# Fitting a helical minibinder to an Up-regulated in Daf-2 domain

A binder for this site on the Up-regulated in Daf-2 domain-containing protein from Pseudoalteromonas faces a problem of mixed chemistry. Aromatic and aliphatic side chains lie among amides and charges, so covering the nonpolar surface risks leaving polar groups without water or a partner. All structures and binding changes described here are computational predictions, not measurements.

Target sequence: MSKGNLNVSITNLTGETIYDVSFLHNYKNDAYNEGRTATIEKGETIGVGEVTFWTESENDAANFWWVQFEHFETYYASQLGKFNCELTIDDKTSDGAVRIIVTLDEMTVTPPVSDPKSTKIKATKR

The starting binder has 67 residues, forming two helices joined by a loop: SNLRRALRQALKEKKKMVAKMNKAIDKYGKDDSDDDLTEEEKADNEEHLRLYLAHMKALDAFEAALQ

Each variant is made from, and compared with, the best design so far, called the working design.

## 1. E46L and E63R

In the binder's second helix, E46 rests against target K125, and E63 forms a salt bridge with target R36. Replacing them with leucine and arginine is expected to reduce affinity. No reliable bound structure emerges. Both mutations remove a negative charge beside a positive one, a plausible cost, though their effects cannot be separated.

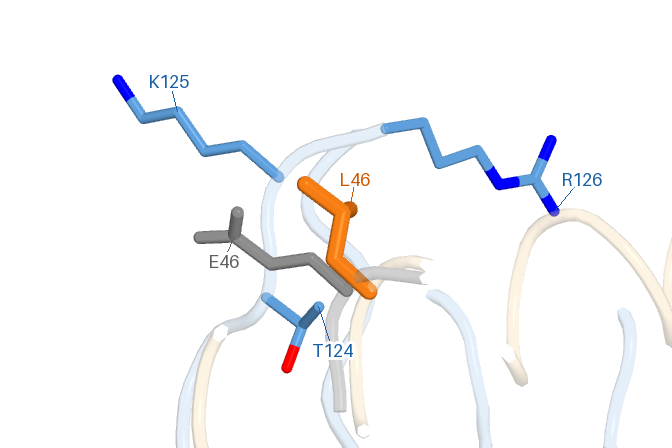
E46L near target T124, K125 and R126, with the old side chain gray, the new one orange and target residues blue. The close-ups each come from a single predicted structure, whose polar contacts are dashed; the text goes by what most predictions agree on, which may be fewer bonds.

## 2. K14M, A24T and R50F

Binder K14 and A24, in the first helix, touch target Y32 and L80 respectively, while R50 in the second lies against target R126. Mutating all three is expected to reduce affinity sharply. The binder's placement becomes uncertain, so contacts cannot identify the cause.

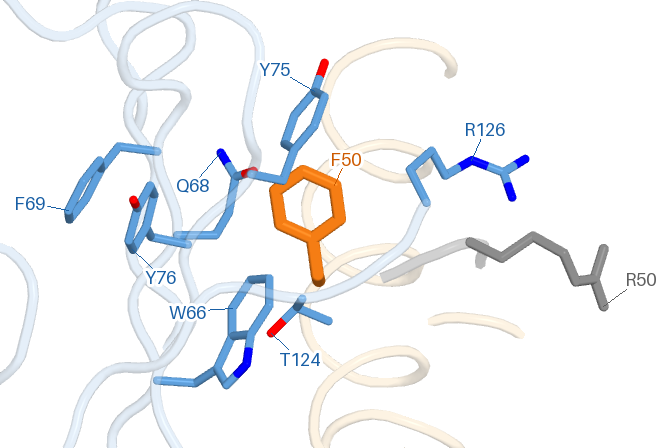
R50F, overlaid on the earlier design's pose, with target residues including Y75, T124 and R126.

## 3. D44T

Binder D44, in the second helix, only grazes target L80. Threonine here is expected to reduce affinity. It grazes L80 too, but binder L49 and L53 lose contact with target Y75. A β-branched residue, less suited to a helix, may disturb packing farther along.

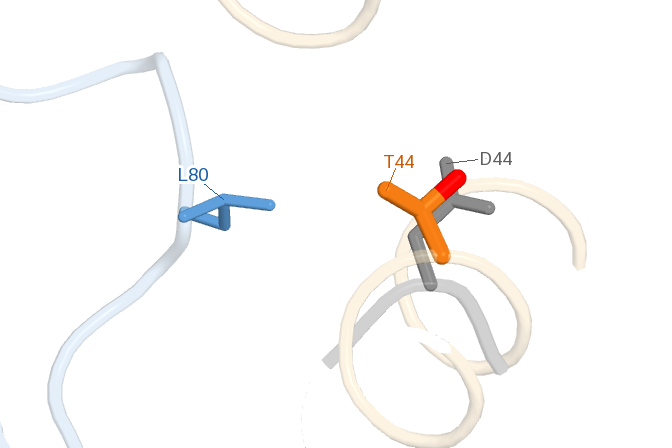
D44T beside target L80.

## 4. E46R

This variant changes only binder E46, the neighbor of target K125. The charge reversal is expected to reduce affinity, and the starting sequence remains the working design. No dependable pose is found, but repulsion from K125 and nearby R126 is a reasonable inference.

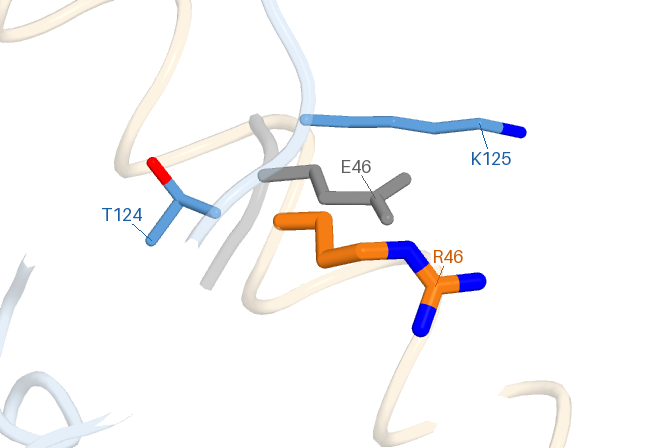
E46R with target T124 and K125.

## 5. E41Q

Binder E41, early in the second helix, forms a salt bridge with target K82. With its neutral counterpart, glutamine, expected affinity is about the same, and the mutation is not kept. Q41 settles against target Q79, perhaps offsetting the loss of an ion pair that water already weakens.

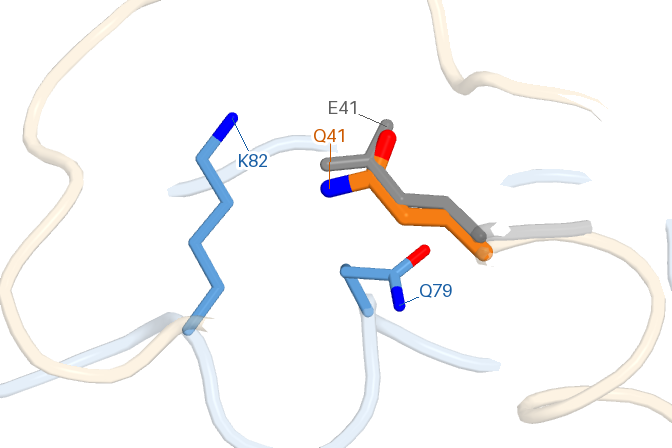
E41Q with target Q79 and K82.

## 6. L37D and H55Y

L37, in the binder's loop, lies against target Q79 and K122, while H55 in the second helix hydrogen-bonds to target E34. Together, aspartate and tyrosine are expected to enhance affinity, and this becomes the working design.

D37 hydrogen-bonds to Q79, and its charge suits the surrounding lysines. Y55 retains the bond to E34 and adds packing against it. Binder M17 also reaches target L24, and binder D26 bonds to target N29. Either mutation, or both, could supply the gain.

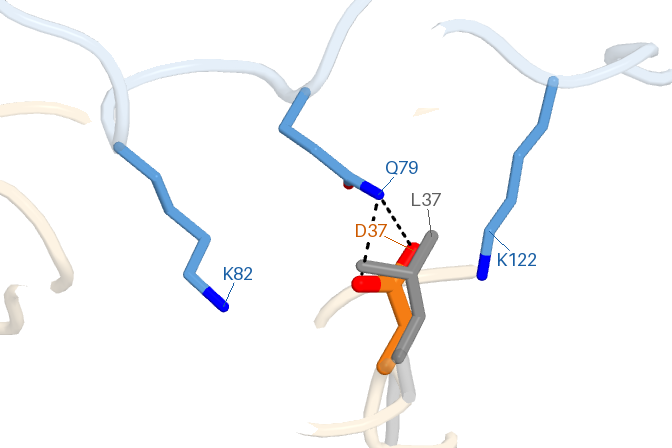
L37D with target Q79, K82 and K122.

## 7. D60E

Binder D60, late in the second helix, forms a salt bridge with target R36. Lengthening it by one methylene is expected to reduce affinity, so aspartate stays. E60 finds no lasting partner, suggesting that the bridge depends on reach as well as charge.

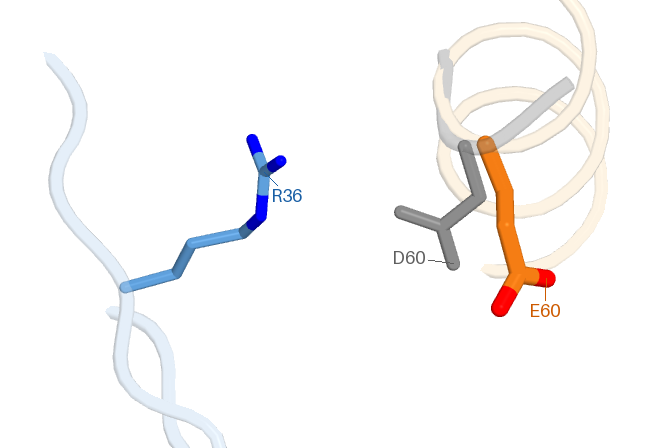
D60E near target R36.

## 8. D34S, E46A and L53N

Binder loop residue D34 bonds through its backbone to target K120. E46 touches target K125, and binder L53 rests on target Y75 and R126. The three mutations are expected to reduce affinity and are dropped.

S34 preserves the backbone bond, but A46 has no stable contact and N53 merely brushes R126. Binder L49 also loses Y75 and R126. Weaker packing across this patch is a likely cause, though no single mutation is isolated.

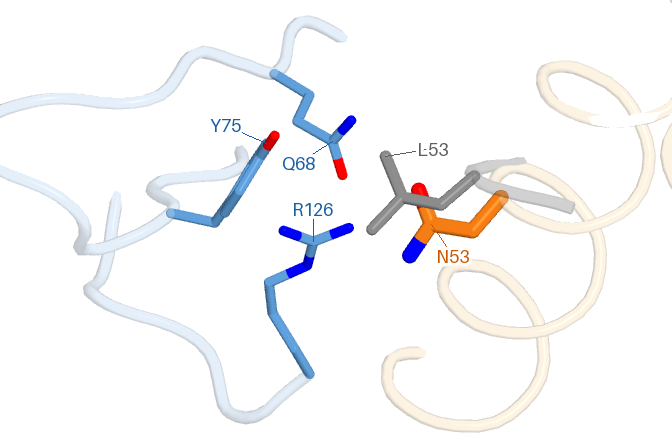
L53N with target Q68, Y75 and R126.

## 9. N45Y

From the second helix, binder N45 hydrogen-bonds to target Q79 and the backbone of target L80. A reduction in affinity is expected with tyrosine, so asparagine remains.

The ring packs against target W66, A77 and T124, but those hydrogen bonds vanish and binder L49 loses W66. The added bulk apparently cannot repay the loss of a small amide fitted to the target's loop.

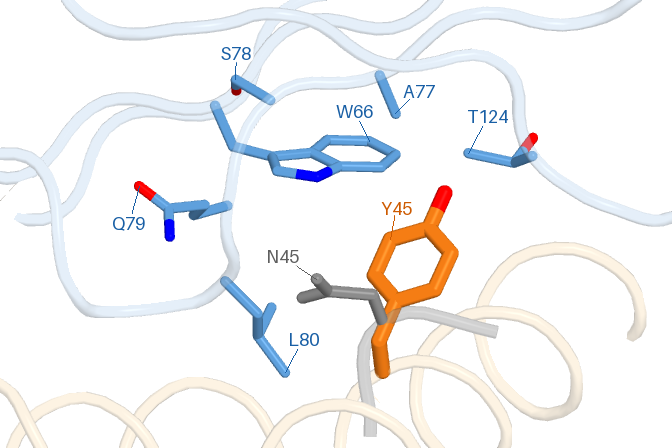
N45Y with target W66, A77, S78, Q79, L80 and T124.

## 10. N22S

In the first helix, binder N22 hydrogen-bonds to target N26 and touches target N29. Serine is expected to leave affinity essentially unchanged and is not adopted. Its hydroxyl bonds to N29 instead, so one polar partner seems to substitute for another.

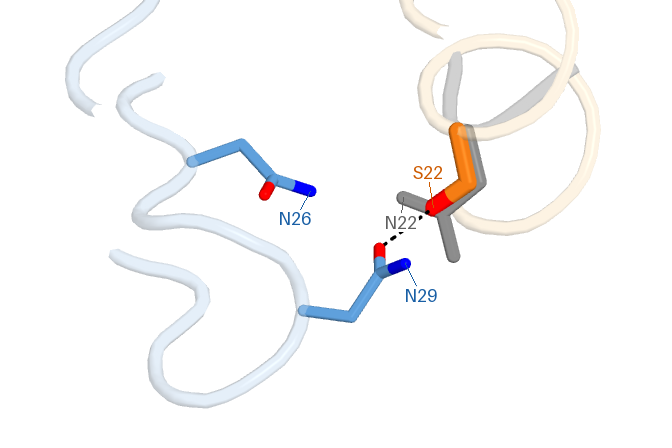
N22S with target N26 and N29.

## 11. D36R, E41D and Y52L

Binder loop residue D36 skims target K120, and E41 pairs with target K82. Binder Y52, in the second helix, hydrogen-bonds to target S22 and also packs against target L24, W66 and Q68. This combination is expected to reduce affinity greatly and is discarded.

The bound arrangement is too uncertain to read. Arginine near a lysine, a shorter acid and the loss of a polar ring are all possible causes.

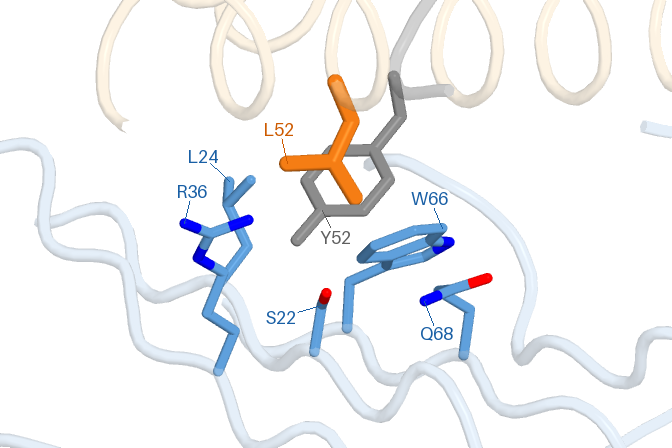
Y52L with target S22, L24, R36, W66 and Q68.

## 12. Y55F

Binder Y55 both packs against target E34 and hydrogen-bonds to it. Phenylalanine removes just the hydroxyl. A large reduction in affinity is expected, so tyrosine stays.

F55 still touches E34 but cannot hydrogen-bond to it, and binder M17 and Y52 lose target L24. Histidine and tyrosine both offer a donor, so the likely penalty is covering a carboxylate without satisfying it.

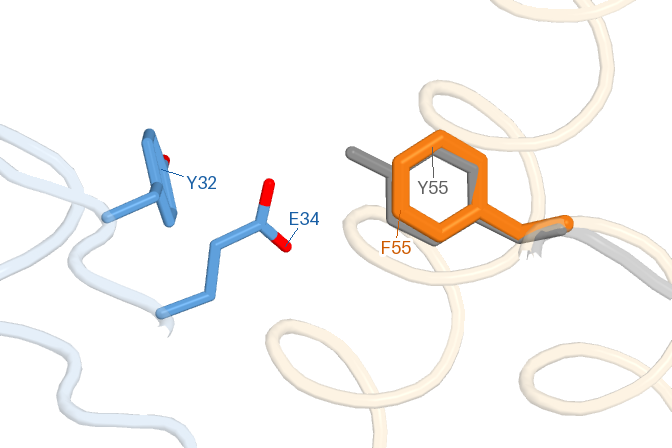
Y55F with target Y32 and E34.

## 13. D35H

Binder D35, in the loop, makes a backbone hydrogen bond to target K120. Histidine brings little change in expected affinity and is not retained. H35 only brushes target K82, and neither it nor binder D34 now bonds to K120, suggesting that these loop bonds contribute little.

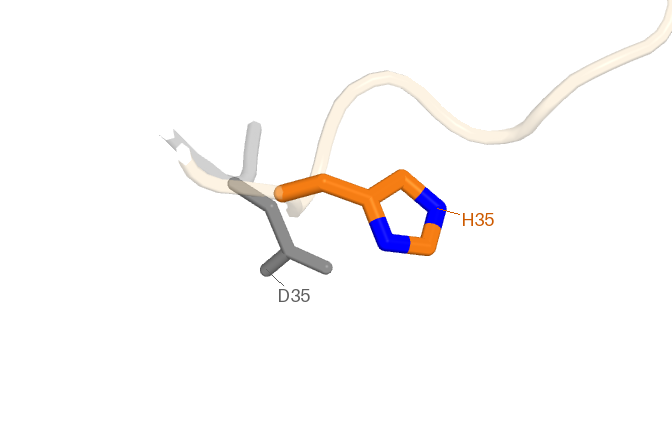
D35H, with no target residue close enough to be drawn.

## 14. M21Q, N22D and H48F

In the binder's first helix, M21 touches target L24, N26 and L80, and N22 bonds to target N26. In the second, H48 rests on target W66 and L80. The three mutations are expected to enhance affinity, and all enter the working design.

Q21 adds a hydrogen bond to N26 while keeping L80, and D22 preserves the asparagine's contacts. F48 retains W66 and L80 and reaches L24, which position 21 gives up. The set seems to match polar with polar and nonpolar with nonpolar more closely, although binder L49 loses target Y75 and R126. Individual contributions remain unresolved.

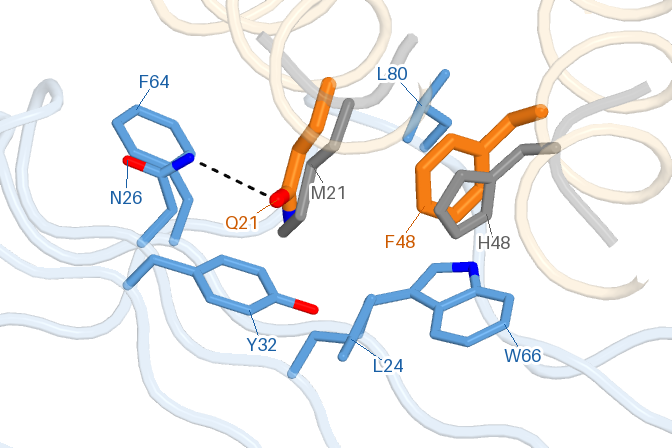
M21Q and H48F with target L24, N26, Y32, F64, W66 and L80.

## 15. Y52H

Binder Y52 now hydrogen-bonds to target S22 and Q68 and packs against target W66. Histidine is expected to enhance affinity, so it joins the working design.

H52 gives up S22, keeps W66 and the bond to Q68, and touches target L24. Binder K20 gains contact with target L80, and binder E46 with target K125. A smaller ring that can still hydrogen-bond may let the helices seat more snugly.

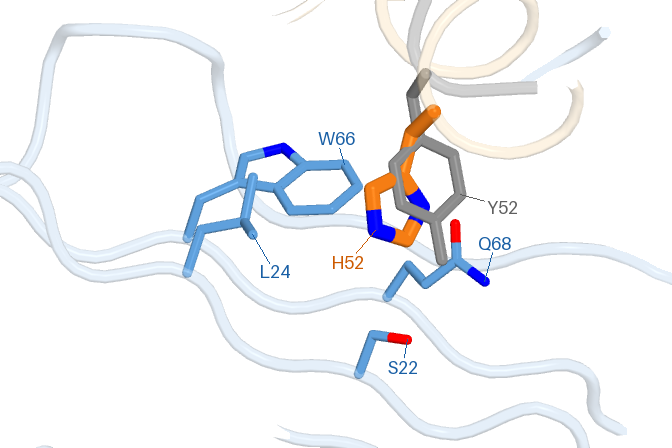
Y52H with target S22, L24, W66 and Q68.

## 16. A24F, D31E and S33N

Binder A24 sits against target L80, while binder loop residues D31 and S33 lightly touch target K82. Changing all three is expected to reduce affinity substantially, and none is kept.

F24 contacts target L80 and G81, E31 has no steady partner, and N33 still grazes K82. Binder K20 loses L80, and binder D37 trades target K122 for K82. The bulky ring may displace its neighbors, but the loop mutations could also be responsible.

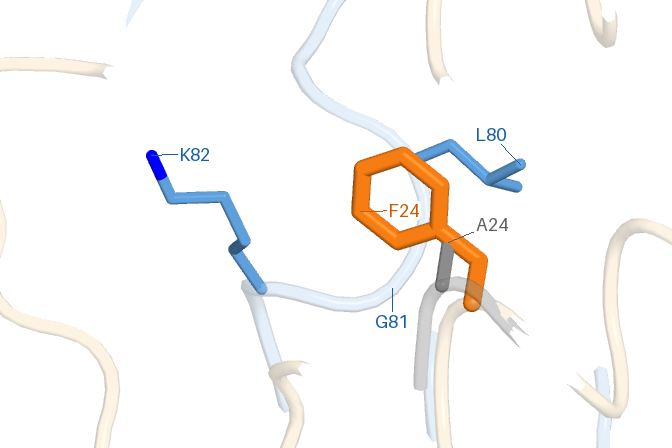
A24F with target L80, G81 and K82.

## What this target asks of a binder

The best design is variant 15, carrying M21Q, N22D, L37D, H48F, Y52H and H55Y. Its interface is confidently modelled, and its predicted affinity is far above the starting design's.

Final sequence: SNLRRALRQALKEKKKMVAKQDKAIDKYGKDDSDDDDTEEEKADNEEFLRLHLAYMKALDAFEAALQ

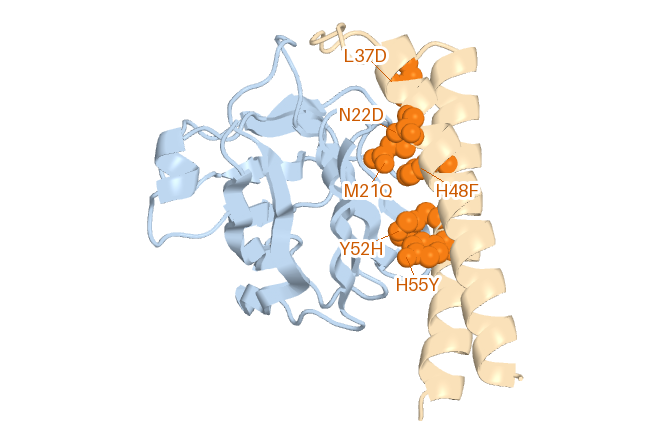
The final complex, with the target pale blue, the binder pale orange and side chains changed from the start shown as orange spheres.

The predictions favor a nonpolar center with well-placed polar partners around it. Binder F48 covers target L24, W66 and L80, while leucines at binder positions 49 and 53 cover target Y75 and R126. Binder position 52 suits a compact polar ring that bonds to target Q68, and position 55 needs a hydrogen-bond donor for target E34. A small amide at binder position 45 meets the backbone of target L80, and polar residues at 21 and 22 meet target N26.

Acids suit the basic rim, notably binder D60 at target R36, E46 near target K125 and D37 at target K122. Binder positions 22, 35 and 41 tolerate some change.

The predictions disfavor a ring without a donor at 55, a longer acid at 60, arginine at 46, tyrosine at 45 and threonine at 44. Enlarging A24 is also suspect, though it was tried only alongside other mutations.